Side-chain substitutions in a minibinder against a BTB domain-containing protein

The target is a BTB domain-containing protein from Pooideae, or possibly one domain of it.

Target sequence: MDAEVFKTLLQFIYTDSLPLVEEATTAEKLLFAADRYRLDKLKLACEEALCRHVSMDSVVVTLVLAERHSCPVLRGACMRFLSSPGNLEAVVASDGFDLLKTGSPSALLQLVVNKVMRQEQ

Starting binder sequence: KKKKKKKKKKKKKKKKKKKKKIEKAKSLIEEAEFAYQLARKKAKNNGLTNFVLRLFLEVFEVLLEEVDERDPEIRRQLRKYIRLAKRELRKRRQ

All structures and effects on binding described here are computed predictions, not laboratory measurements.

The first candidate carries A39M, F56L and V59A. In the starting binder, A39 on the first helix meets target V116, while F56 and V59 on the second meet target V112 and L108, respectively. In the prediction, these substitutions appear to impair binding severely. L56 and A59 keep their partners, but M39 makes no steady contact and binder A32 loses target L109. Enlarging one helix's face while trimming the other's may upset their joint fit.

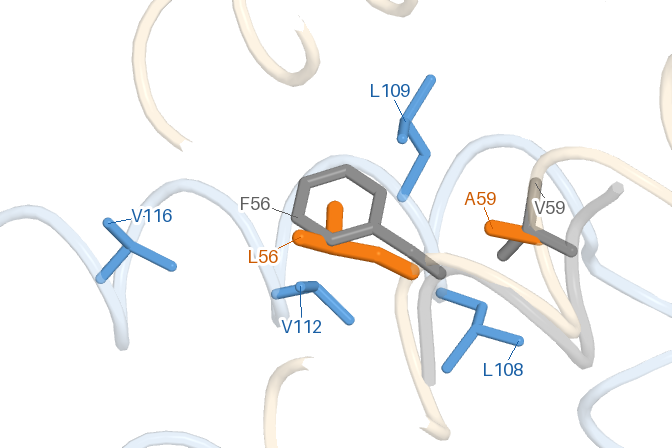
V59A and F56L near target L108, L109, V112 and V116, with old side chains gray, new ones orange and target residues blue. Here and below, any dashes link polar atoms that lie close in one sampled model; only those that persist from model to model count as bonds in the text.

The starting binder is next altered by A35L, L48M and F56M. A35 grazes target L109 and V113, L48 has no steady partner, and F56 rests on target V112. The predicted grip is greatly loosened. L35 now lies against target L109, V112 and V113, and M48 reaches target V116, but M56, A32 and A39 lose their contacts. A bulkier residue 35 may hold its neighbors away from the surface.

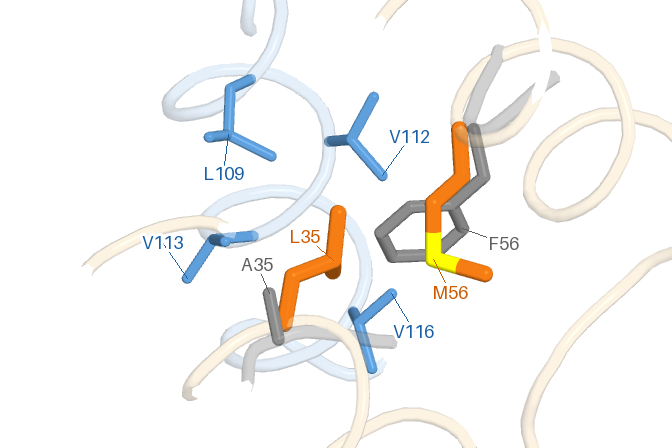
A35L and F56M near target L109, V112, V113 and V116.

Another candidate combines E31F, V52I and L55I. E31 brushes target L109, V52 meets target V116, and L55 sits among target V92, F97, L108 and V112. This variant is predicted to bind about as well as the start, which is retained. F31 covers target L109 and Q110 and I52 adds target V112, while I55 gives up target F97. Gains and losses in hydrophobic contact plausibly cancel.

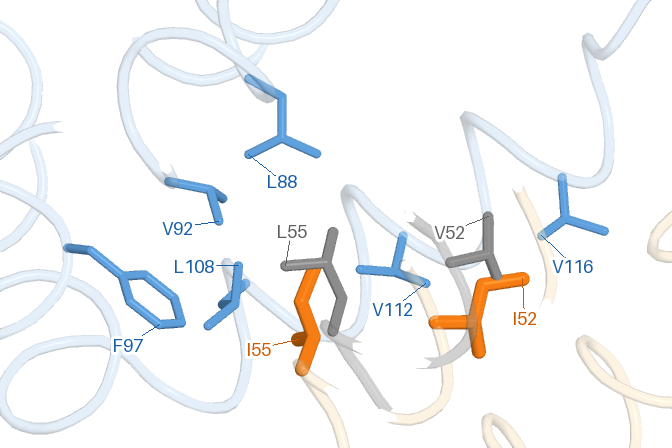
L55I and V52I near target V92, F97, L108, V112 and V116.

F51W, L55P and V62I all fall on the binder's second helix. F51 lies against target L88, E89, V92 and K115, L55 occupies the hydrophobic patch around target F97, and V62 meets target K101 and P105. As modelled, the set appears to impair binding. Neither W51 nor P55 reaches target V92, and I62 loses target P105. Proline lacks the backbone hydrogen-bond donor a helix needs, making it a likely, though unproven, cause.

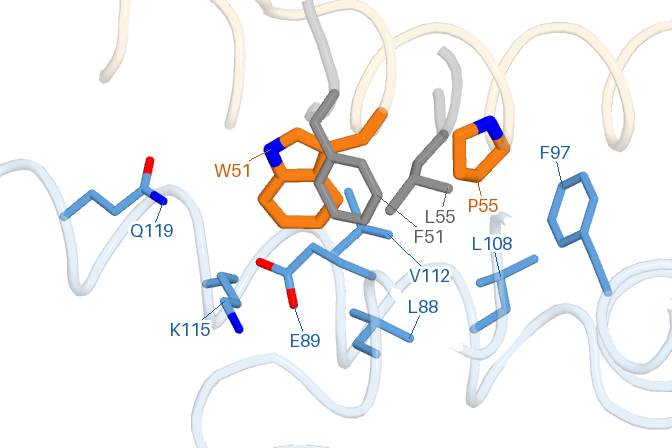
F51W and L55P near target L88, E89, F97, L108, V112 and K115.

The starting binder is then altered by L38I, V62N and E66Q. L38 rests on target M117 and V62 on target K101 and P105, while E66 only skims that proline. The predicted grip is tightened, and this becomes the best design so far. I38 and N62 touch the target only lightly, and Q66 has no steady partner. Elsewhere, binder E31 gains a hydrogen bond to target S106 and binder K42 meets target V116, so the benefit may come indirectly, from a small shift in seating.

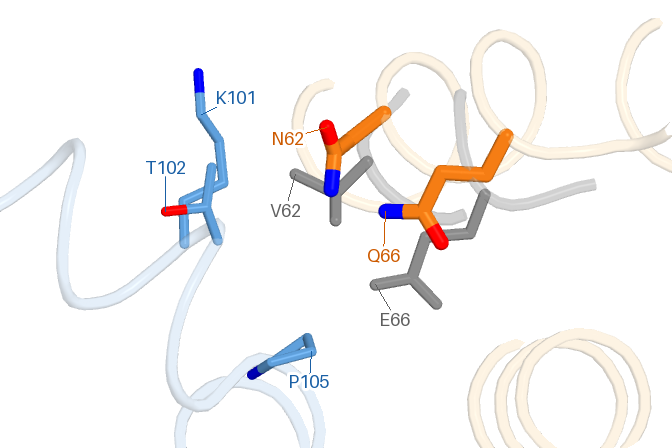
V62N and E66Q near target K101, T102 and P105.

On this new background come T49A, V52I and E58I. T49 makes a backbone hydrogen bond with target Q121, V52 touches target V112 and V116, and E58 lies against target F97 while forming a salt bridge with target K101. The variant is predicted to bind far worse. It cannot be placed reliably on the target, so its contacts are unknown. Since V52I was tolerated in another combination, removal of the charge at 58 is a stronger suspect.

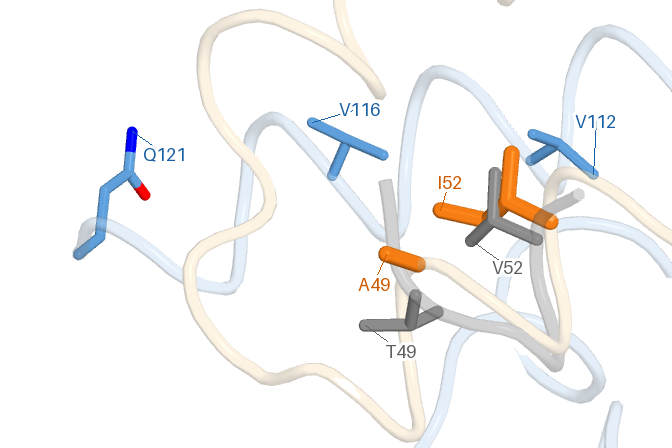
V52I and T49A near target V112, V116 and Q121.

The next candidate carries A32P, G47D and V52L. A32 sits against target L109, G47 grazes target Q121, and V52 meets target V112 and V116. In the prediction, these substitutions appear to impair binding greatly. No dependable bound arrangement emerges. Proline may distort the first helix where it faces the target, although the other changes could contribute.

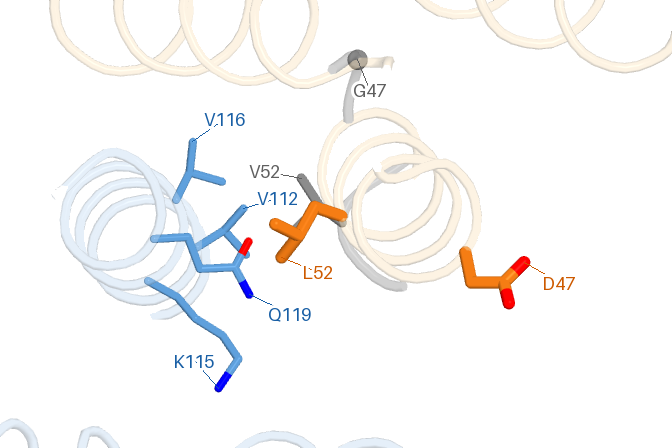
V52L and G47D near target V112, K115, V116 and Q119.

The best design so far is altered by T49N, L55I and F56V. Here T49 contacts target Q121, L55 touches target V92, F97 and V112, and F56 covers target L109 and V112. The modelled grip is tightened, and all three substitutions are carried forward. I55 settles on target L108 and V112, V56 only brushes target L109, and N49 has no steady partner. Meanwhile binder F34, I38 and K42 gain target V113, V116 and E120, respectively. A slimmer second helix may let the first lie closer, but no single substitution can take the credit.

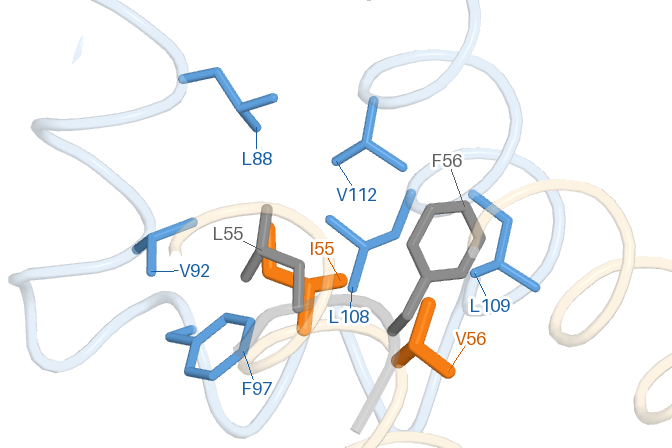
L55I and F56V near target V92, F97, L108, L109 and V112.

E31R, F34K and V56L are tried on the updated binder, in which E31 hydrogen-bonds to target S106, F34 covers target V113, and V56 skims target L109. This variant is expected to bind far worse. R31 keeps the hydrogen bond and L56 remains marginal, but K34 leaves the surface, and binder L48 loses target V116 and Q119. A charged lysine is probably a poor replacement for an aromatic ring over a valine.

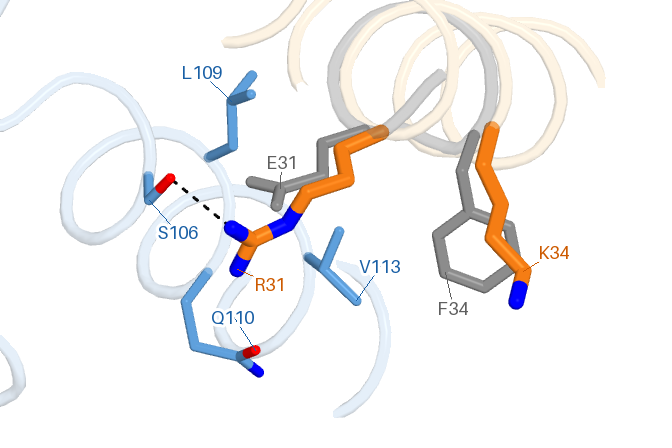
E31R and F34K near target S106, L109, Q110 and V113.

Another candidate joins E31R to E58I and R87K. E31 bonds to target S106, E58 engages target F97 and K101, and R87 on the binder's third helix has no steady target contact. As computed, the set appears to impair binding severely. R31 preserves its hydrogen bond and K87 stays uninvolved. I58 touches both former partners but cannot form a salt bridge. That loss is a plausible cause, though E31R is shared with the preceding candidate and may also be costly.

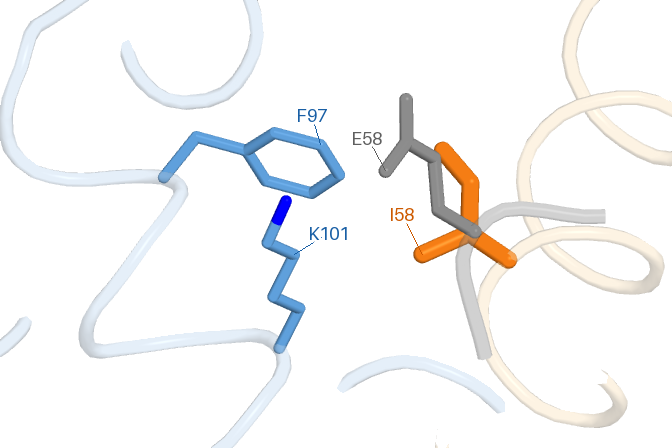
E58I near target F97 and K101.

The binder is next altered by L48E, N62F and R70D. L48 rests on target K115, V116 and Q119, N62 grazes target K101 and T102, and the loop residue R70 has no steady partner. The predicted grip stays about as it was, and the substitutions are not kept. E48 forms a salt bridge with target K115 but approaches the like charge of target E89, so attraction and repulsion may offset each other. F62 makes fuller contact with target K101 and T102, while D70 remains uninvolved.

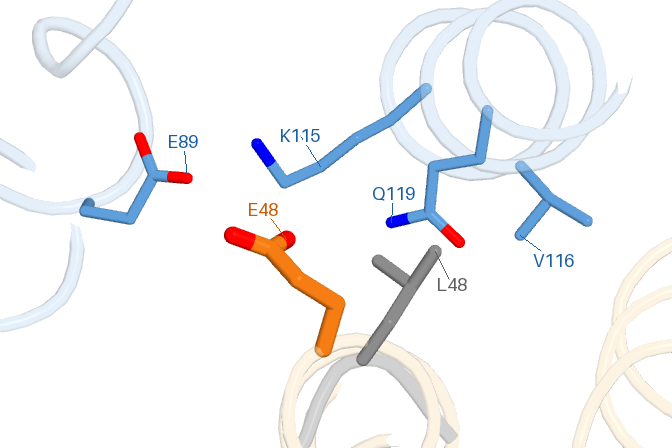
L48E near target E89, K115, V116 and Q119.

F34M, A35E and K44Y come next. F34 covers target V113, A35 lightly touches target L109, V112 and V113, and K44, in a binder loop, contacts target Q119 and E120, with a backbone hydrogen bond to the former. The variant is predicted to bind far worse. Its placement is too uncertain to assign contacts. One possible reason is the cost of stripping water from a glutamate at 35 to set it among hydrophobic side chains.

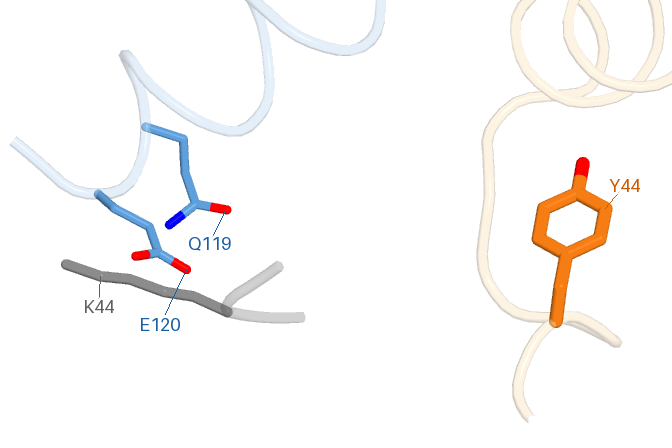
K44Y near target Q119 and E120, with the variant laid onto the earlier design's pose.

A further candidate carries L28V, I38W and E58D. L28 lies against target P105 and S106, I38 against target V116, and E58 against target F97 and K101. In the prediction, the substitutions appear to impair binding greatly. With no reliable complex, contacts cannot explain the result. Valine and aspartate may be too short to reach their partners, or tryptophan too large for its site.

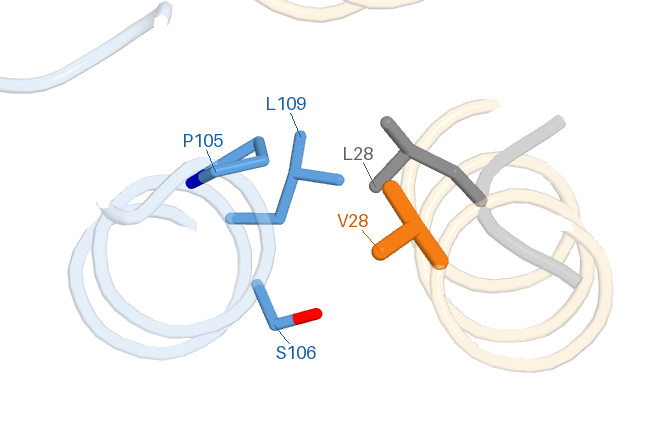
L28V near target P105, S106 and L109.

The best design so far is altered by L28F, A35Q and I38V. L28 meets target P105 and S106, A35 skims target L109, V112 and V113, and I38 meets target V116. The computed grip is greatly loosened. Again the binder finds no convincing position. Glutamine may be too large and polar for position 35, although its effect cannot be separated from the size changes at 28 and 38.

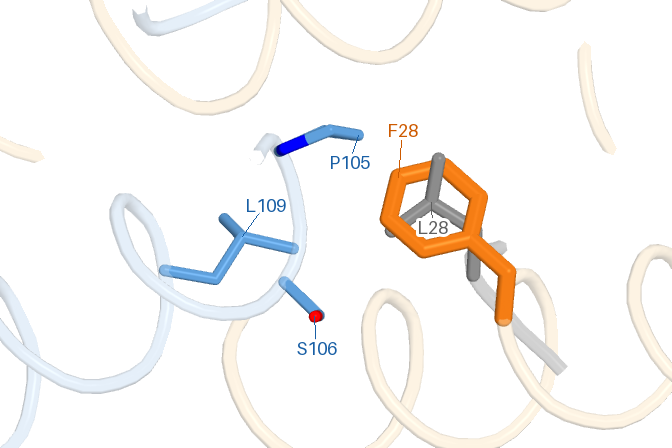
L28F near target P105, S106 and L109.

A32F, A35H and A39M replace three alanines along the binder's first helix. A32 rests on target L109, A35 grazes target L109, V112 and V113, and A39 brushes target V116. This variant is predicted to bind far worse. No trustworthy arrangement is available to inspect, but the alanines probably permit a close approach that larger side chains obstruct.

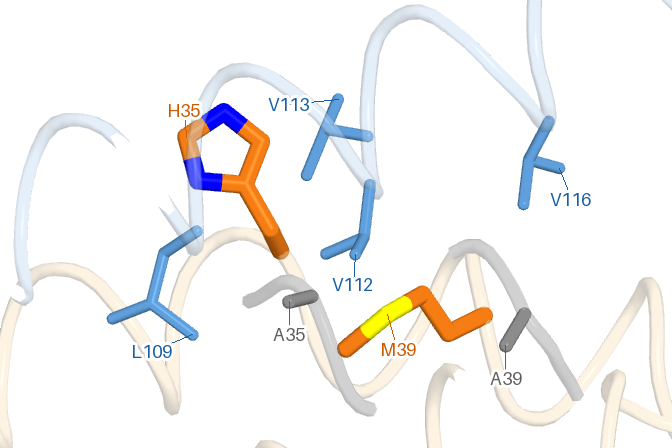
A35H and A39M near target L109, V112, V113 and V116, with the variant laid onto the earlier design's pose.

Another candidate combines A35V, K44R and E58L. A35 sits lightly over target L109, V112 and V113, K44 holds target Q119 and E120, and E58 engages target F97 and K101. As modelled, the set appears to impair binding severely. V35 presses on target L109 and V113, but binder F34 loses that valine and R44 has no steady contact. L58 keeps target F97 without the salt bridge. Crowding and lost polar interactions may both contribute.

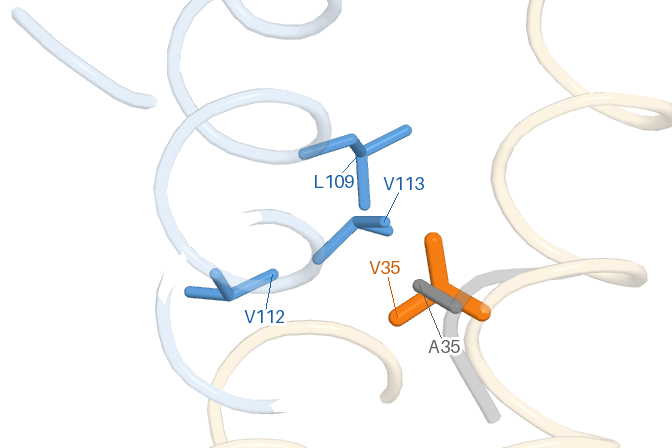
A35V near target L109, V112 and V113.

The best design overall is the eighth candidate, which carries L38I, T49N, L55I, F56V, V62N and E66Q. It is predicted to bind far better than the start, and its interface is modelled with confidence.

Final binder sequence: KKKKKKKKKKKKKKKKKKKKKIEKAKSLIEEAEFAYQIARKKAKNNGLNNFVLRIVLEVFENLLEQVDERDPEIRRQLRKYIRLAKRELRKRRQ

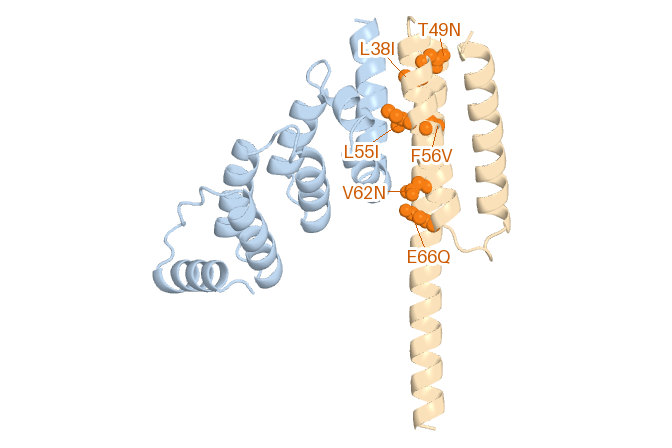
The whole final complex, with the target pale blue, the binder pale orange and side chains that differ from the start as orange spheres.

The predictions favor a binder that lays two helices over the target's hydrophobic helical surface. On the first helix, nonpolar L28, A32, F34 and I38 meet target P105, L109, V113 and V116, respectively. On the second, aromatic F51 sits by target L88 and V92, while aliphatic L48, V52, I55 and V59 together cover target L108, L109, V112 and V116. Polar interactions border this core: binder E31 with target S106, binder K44 through a backbone hydrogen bond with target Q119, and binder E58 with target K101. Binder position 56 can be as small as valine, and position 62 accepts polar or aromatic side chains.

The predictions disfavor proline in the contacting helices, lysine at binder position 34, arginine at 31, anything tried in place of glutamate at 58, and enlargement of the alanines at 32, 35 and 39. Because every substitution comes in a group, these preferences remain inferences. Together they suggest that close seating of both helices matters more to this target than extra contact from any one large side chain.